# Variants of a minibinder against the lineage-specific thermal regulator protein

The target is the lineage-specific thermal regulator protein from Actinomycetota.

Target sequence: MADQPWPSEWLRGLLSLAVRRTLLEGPTYGYAISTALAEAGFGDVKGGTLYPLLSRLEASGDITSEWRQGDNGPGRKYFRLTPDGESRFQQEATKWAEFAQHTTRFINKEAT

Starting binder sequence: SEERRRKLEEMADLLYMYFQFYVDKALARGERSLLEEFQEEVMEAAEEIIRAFGGYTEEEQREILRRGREMYREVVREYLQ

Modelled complex:
């Protein structure tokens, strides 16, 4: 039952932030990003959703990628935040925190 | 054209990464013996990725998917060594 712990339209609005947040921990690859999001309670993000997003983030200059060869397994493409991407993430995360607080207060406004 | 060739190469690279993602997920679930049986499911998802990027002719989509089937088998072999 926990495939979708939150309404999908909520996640759609913040998946880009969540993905970039996982990259603050350092460079990593797609399945590891998906695993980190699931462990953080965002549900199972499919590769069909994740990779178009990663492609867009790279095109906008927020992330970059490099091929890393495996020791005893296949090589993988690793993604990392660029300096501009880190800066934009911090700004957007701050703005999101303000929006979330504002939204919660509005929704929970007591009836008089 | 050169732009068309680059666009096709980028999709091939993207699908390769997606196939690795799928295999990683399957192995984490203990589904190693089912990797070959998953090919059609994986290719249906690949079709969705191609559609999401858009801008490919029907012929291009068919060729990408045809080569993608070979690519998926290659990825599986690399994991199974």
């Amino acid at each position: 039952m926990a495939d979708q712990p939150w309404p999908s339209e909520w996640l759609r609005g913040l998946l880009s932030l969540a993905v970039r947040r996982t990259l603050l921990e350092g460079p990593t690859y797609g399945y590891a990003i998906s695993t980190a999001l699931a462990e953080a309670g965002f549900g199972d993000v499919k590769g069909g959703t994740l990779y178009p997003l990663l492609s867009r983030l790279e095109a906008s200059g927020d992330i970059t990628s490099e091929w890393r060869q495996g020791d005893n397994g296949p090589g993988r493409k690793y993604f990392r935040l660029t300096p501009d991407g880190e800066s934009r993430f911090q700004q957007e995360a701050t703005k999101w925190a303000e929006f979330a607080q504002h939204t919660t207060r509005f929704i929970n406004k007591e009836a008089t | 054209s050169e732009e068309r060739r680059r666009k096709l190469e980028e999709m091939a690279d993207l699908l390769y990464m997606y196939f690795q993602f799928y295999v990683d997920k399957a192995l984490a679930r203990g589904e190693r013996s089912l990797l070959e049986e998953f090919q059609e499911e994986v290719m249906e998802a690949a079709e969705e990725i191609i559609r999401a990027f858009g801008g490919y002719t029907e012929e291009e989509q068919r060729e990408i998917l045809r080569r993608g089937r070979e690519m998926y088998r290659e990825v599986v072999r690399e994991y199974l060594q």

Nothing here is measured in the lab: the structures are computed, and each effect is judged by how a prediction model rates the interface.

## Helix 1 at target Tyr31 and helix 2 at target Pro52

The first mutant, A28L, is predicted to be deleterious relative to the starting design. Ala28, on the binder's first helix, rests against target Tyr31, and with leucine there the model cannot place the binder reliably. That leaves no new contacts to inspect, but a reasonable inference is that the space beside the ring fits a methyl group and little more. Alanine stays.

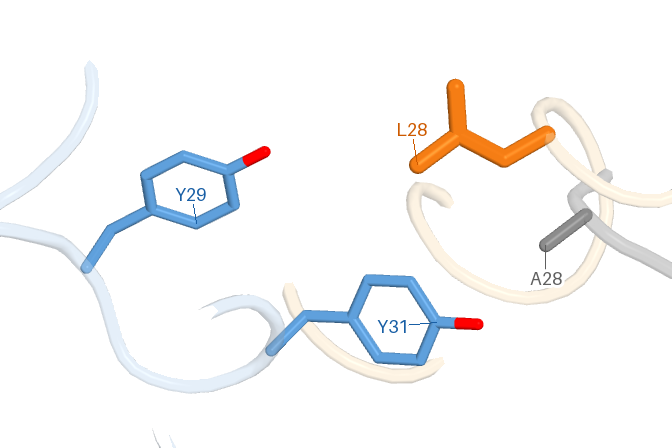
The A28L edit beside target Tyr29 and Tyr31, with the old side chain in gray, the new one in orange and target residues in blue. Dashes in these pictures mark polar contacts in a single prediction; the text counts only contacts that most of the models share.

On helix 2, F53L is predicted to be neutral. The binder's Phe53 lies against target Pro52 and Ser55, while the smaller leucine reaches only the proline. An aliphatic side chain seems to cover this helical surface about as well as an aromatic one. The starting sequence remains the best design so far.

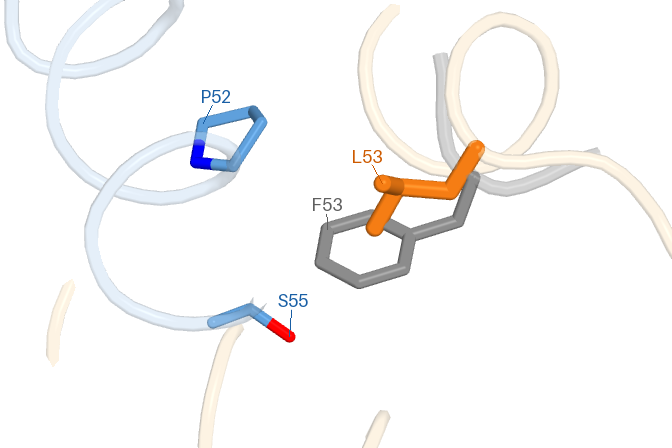
Binder position 53 in the F53L mutant, with target Pro52 and Ser55.

## The middle of helix 1 and the C-terminus

Lengthening an acid on helix 1 with D24E is predicted to be harmless. Aspartate and glutamate both lean on target Tyr31 and form a salt bridge with target Arg76, so the charge pair accommodates an extra methylene. The hydrogen bond from binder Tyr79 to that arginine disappears at no evident cost. With nothing gained, Asp24 is retained.

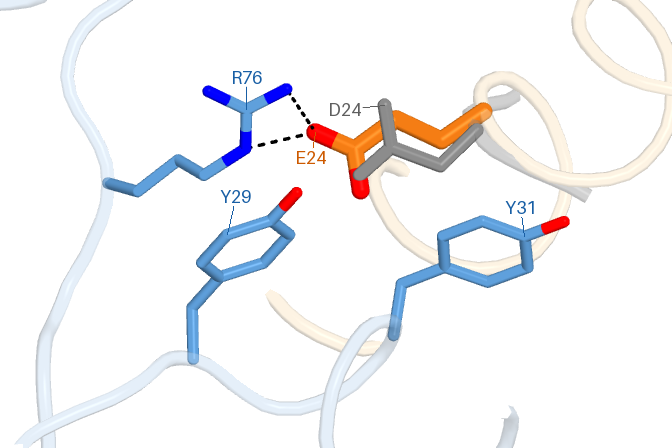
The D24E edit among target Tyr29, Tyr31 and Arg76.

Y18F, which removes a hydroxyl from helix 1, is predicted to be neutral. Binder Tyr18 touches target Gly47 and Tyr51, and phenylalanine keeps only the glycine contact. Glycine leaves the target's backbone exposed to a flat ring, and that fit may matter more than the hydroxyl. The edit is not carried forward.

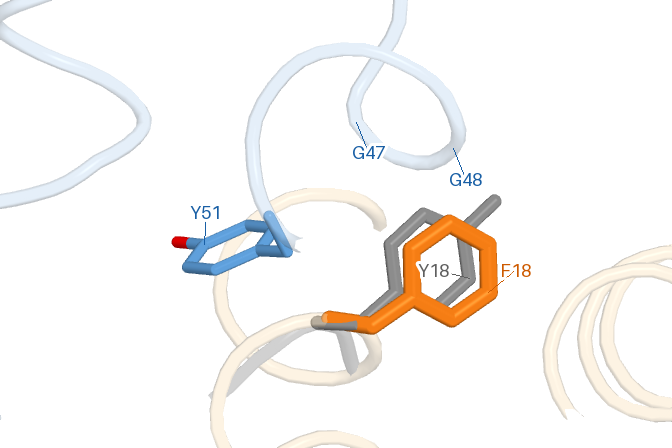
The Y18F edit next to target Gly47, Gly48 and Tyr51.

At the binder's C-terminus, Q81A is predicted to be harmless. Neither glutamine nor alanine makes a lasting contact with the target from this loop position, which fits the lack of an effect. Gln81 stays.

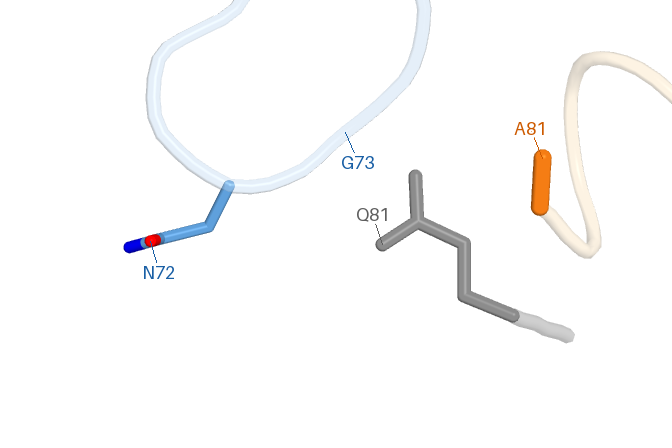
The Q81A edit, shown with target Asn72 and Gly73.

## The C-terminal half of helix 1

A28R is predicted to be strongly deleterious. Where the binder's alanine sat against target Tyr31, arginine leaves the model without a trustworthy arrangement of the complex. A hydrophobic replacement and a charged one have now both fared worse, so their shared bulk is the likely problem. Positive charge near target Arg76 might add to it, though no contact shows this. Ala28 is kept.

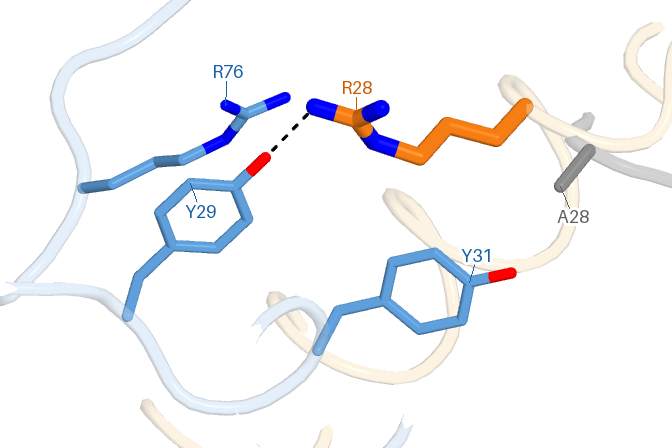
The A28R edit with target Tyr29, Tyr31 and Arg76.

The Y22E mutant is predicted to be beneficial. Binder position 22 has no persistent contact with the target as either tyrosine or glutamate. Elsewhere, binder Glu78 comes up against target Pro74, and binder Lys25 loses its salt bridge to target Asp44. These shifts do not readily explain the gain, which may come indirectly from altered charge or from how the binder's helices settle together. Y22E is carried forward in the best design so far.

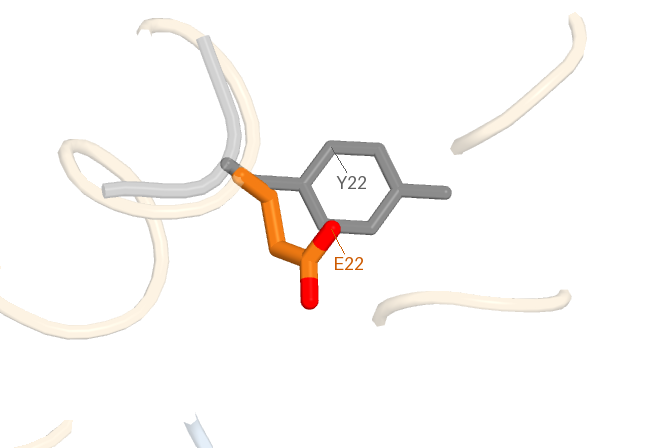
The Y22E edit on the binder, with no target residue near enough to be drawn.

## The surfaces around target Pro52 and Tyr31

With Glu22 in place, F53L is predicted to be strongly beneficial. Leucine now touches both target Pro52 and Ser55, as phenylalanine did, and the difference lies in its neighbours. Binder Leu14 gains target Ser55, while binder Ile49 and Ala52 both gain target Pro52. The smaller side chain probably lets helices 1 and 2 close more snugly on the target helix. Since the same edit was neutral in the starting design, that benefit appears to depend on the background. The best design so far now carries Y22E and F53L.

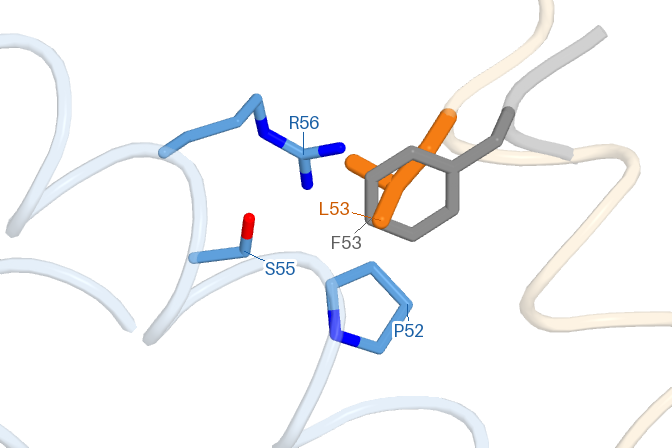
The F53L edit facing target Pro52, Ser55 and Arg56.

Made on this new background, D24E is predicted to be neutral. Either acid again contacts target Tyr31 and pairs with target Arg76, and glutamate again costs binder Tyr79 its hydrogen bond to the arginine. Seeing this in both backgrounds suggests that the hydrogen bond is dispensable. Asp24 remains.

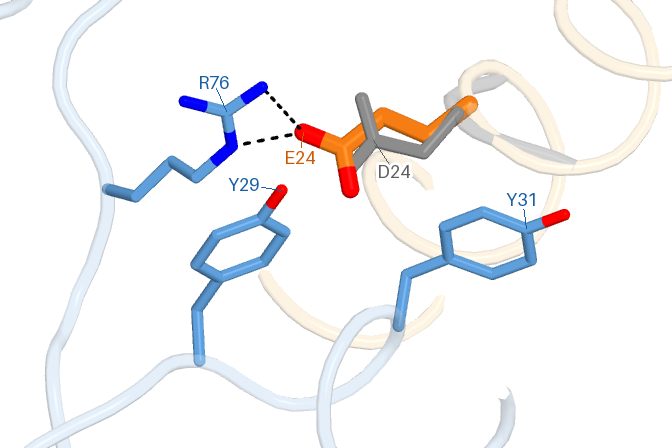
Aspartate and glutamate at the D24E site, with target Tyr29, Tyr31 and Arg76.

One residue along helix 1, K25F is predicted to be very harmful. Both the binder's lysine and the phenylalanine lie against target Tyr31, so the contacts do not account for the drop. The salt bridge to target Asp44 had already gone with Y22E. Lysine may still offer a longer-range attraction to that acid, or a rigid ring may suit this spot less well than a flexible chain. Lys25 stays.

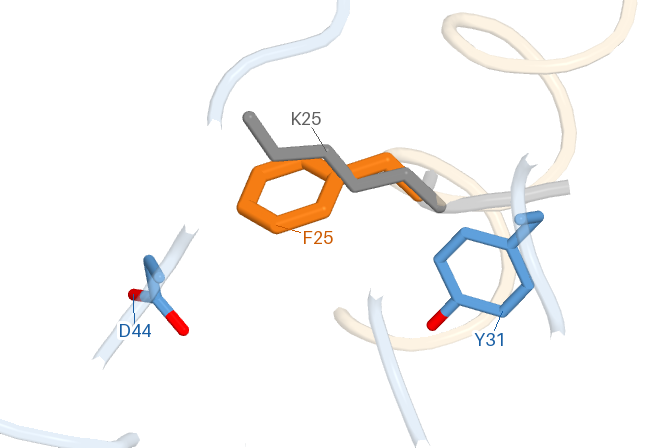
The K25F edit alongside target Tyr31 and Asp44.

## Helix 2 along the target helix

L53V is predicted to be harmless. Binder Leu53 spans target Pro52 and Ser55, whereas the shorter valine keeps just the proline. Reaching the serine from this position therefore seems unnecessary, and in this background either of these modest aliphatic side chains will do. The best design so far keeps leucine.

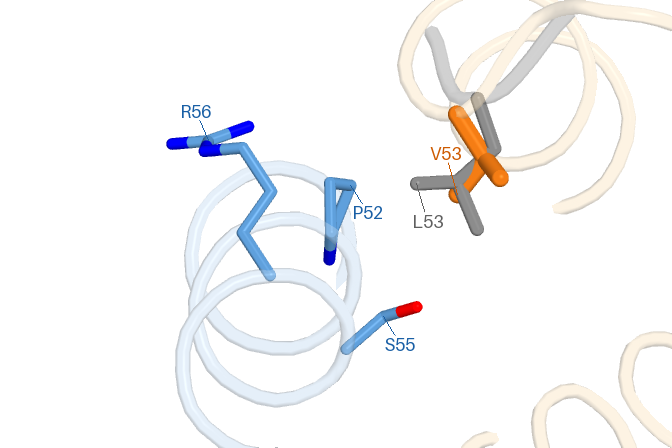
The L53V edit opposite target Pro52, Ser55 and Arg56.

A helical turn away, I49L is predicted to be strongly deleterious. Both isomers contact target Gly48 and Pro52, but the surrounding fit loosens: binder Leu14 and Leu53 lose target Ser55, and binder Ala52 loses target Pro52. Moving the branch from the beta to the gamma carbon preserves size and hydrophobicity while changing shape. Against the shallow surface of a glycine and a proline, that may be enough to prop the neighbouring residues away. Ile49 is retained.

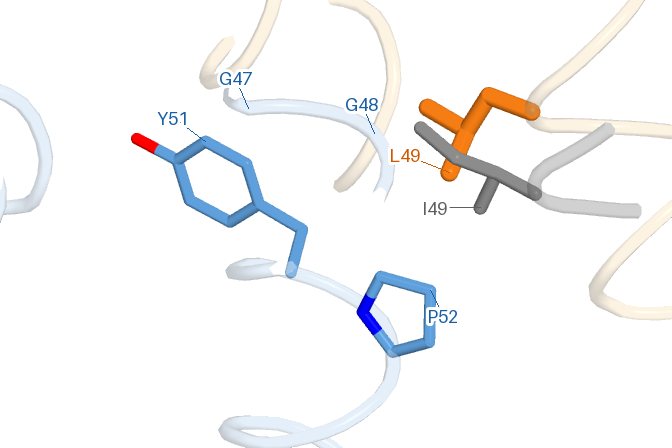
The I49L edit with target Gly47, Gly48, Tyr51 and Pro52.

## The edge near target Pro74 and Trp67

Reversing a charge on helix 3 with E78R is predicted to be neutral. Binder Glu78 only grazes target Pro74, and arginine finds no stable partner. This argues that the proline contact which appeared with Y22E was not the source of that edit's benefit. Glu78 stays.

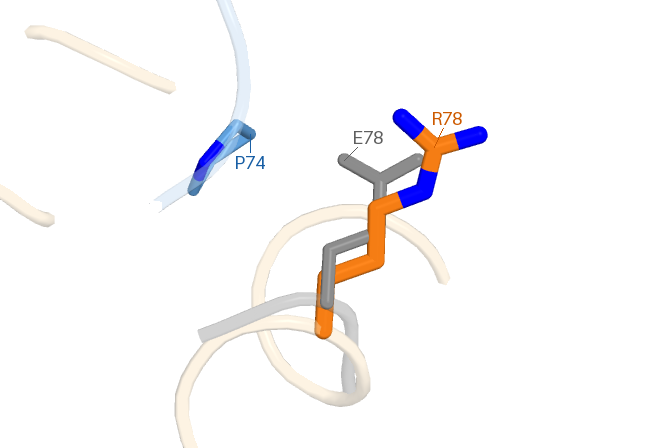
The E78R edit near target Pro74.

Back on helix 1, Y16H is predicted to be harmless. Binder Tyr16 lay against target Trp67 in the starting design, but it holds no consistent contact in the best design so far, and neither does histidine. A contact that comes and goes in this way is probably peripheral. Tyrosine is kept.

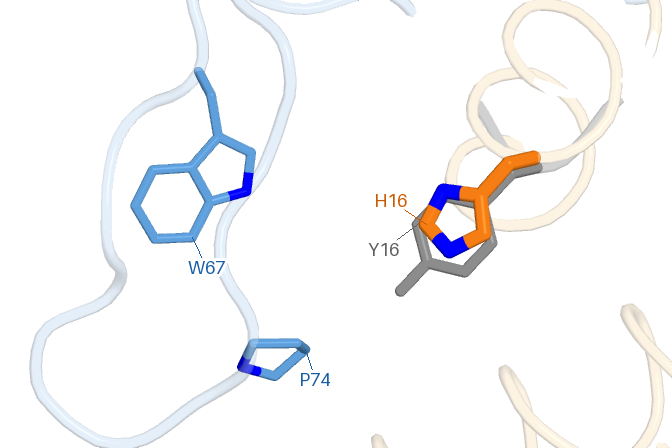
The Y16H edit, shown with target Trp67 and Pro74.

## Helix 1 around target Tyr51

The L14F mutant is predicted to be very harmful. Binder Leu14 sits against target Tyr51 and Ser55, and phenylalanine keeps the tyrosine but trades the serine for target Pro52. Binder Ile49 and Ala52 both lose that proline, binder Tyr18 loses target Tyr51, and binder Phe21 picks up target Lys46. The larger ring appears to intrude where helix 2 was seated and to shift the binder as a whole. Leu14 remains.

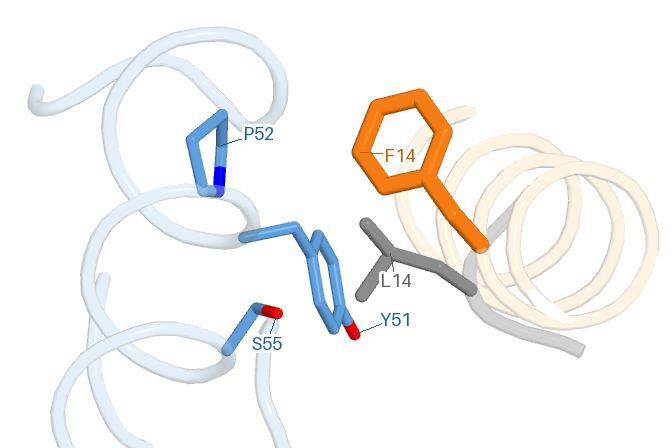
The L14F edit against target Tyr51, Pro52 and Ser55.

A turn further along, M17A is predicted to be helpful. The binder's methionine contacts target Tyr51, Lys77 and Phe79. Alanine gives up the phenylalanine, keeps the lysine, touches target Trp67 and has a backbone hydrogen bond with target Tyr51. Binder Asp13 also joins the interface, lying against target Trp67, hydrogen bonding to it and forming a salt bridge with target Lys77. Removing the long side chain plausibly lets helix 1 approach the target's strands closely enough for these polar pairs to form. M17A is carried forward.

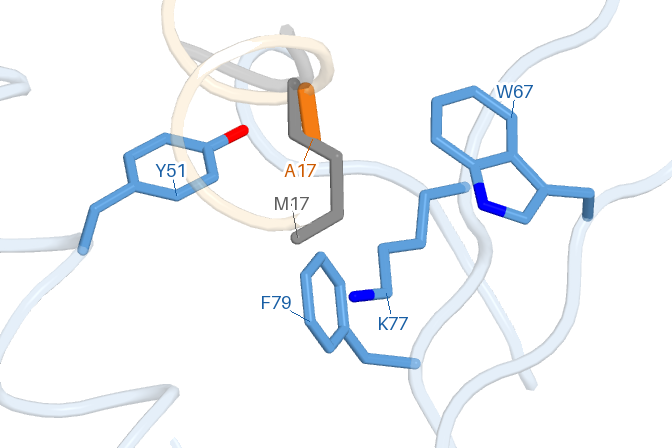
The M17A edit among target Tyr51, Trp67, Lys77 and Phe79.

## The whole interface

The best design overall combines M17A, Y22E and F53L. It ranks far above the starting design, and its interface is predicted with confidence.

Final binder sequence: SEERRRKLEEMADLLYAYFQFEVDKALARGERSLLEEFQEEVMEAAEEIIRALGGYTEEEQREILRRGREMYREVVREYLQ

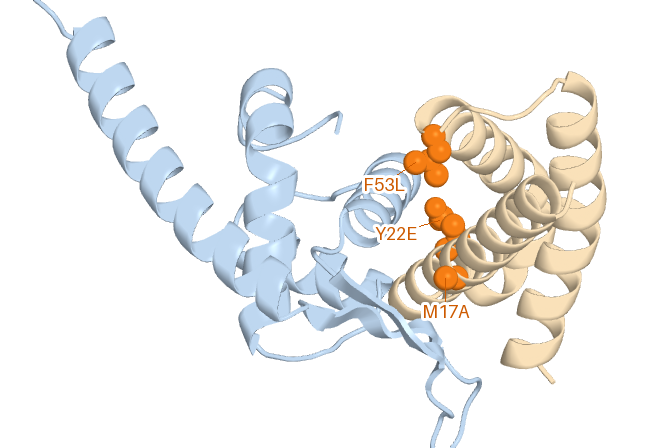
The final complex, with the target in pale blue, the binder in pale orange and the side chains that differ from the start as orange spheres.

The predictions favor a binder that lays helix 1 across target Tyr31 and Tyr51. At its centre, binder Phe21 contacts target Gly30, Tyr31, Ser34, Gly47, Leu50 and Tyr51, although its importance is inferred from the structure alone. Around it, the favored binder residues are leucine at 14, alanine at 17 and 28, and lysine rather than phenylalanine at 25. Either tyrosine or phenylalanine serves at 18. Glutamate is preferred to tyrosine at 22, for reasons the contacts leave open.

Polar contacts border this core. Either acid at binder position 24 pairs with target Arg76. In the final model, binder Asp13 pairs with target Lys77, binder Arg29 pairs with target Asp44, and binder Gln20 hydrogen bonds to the backbone of target Gly75, though none of these three was varied. On helix 2, the predictions favor isoleucine at 49 and leucine or valine at 53, which join binder Ala52 around target Pro52. Binder positions 16, 78 and 81 tolerate the substitutions tried.

What the predictions disfavor is chiefly added bulk or altered shape where the surfaces already meet: an aromatic ring at binder position 14 or 25, a large side chain at 28, or leucine's branching at 49. Against this target, they favor side chains compact enough to let their neighbours reach the surface too.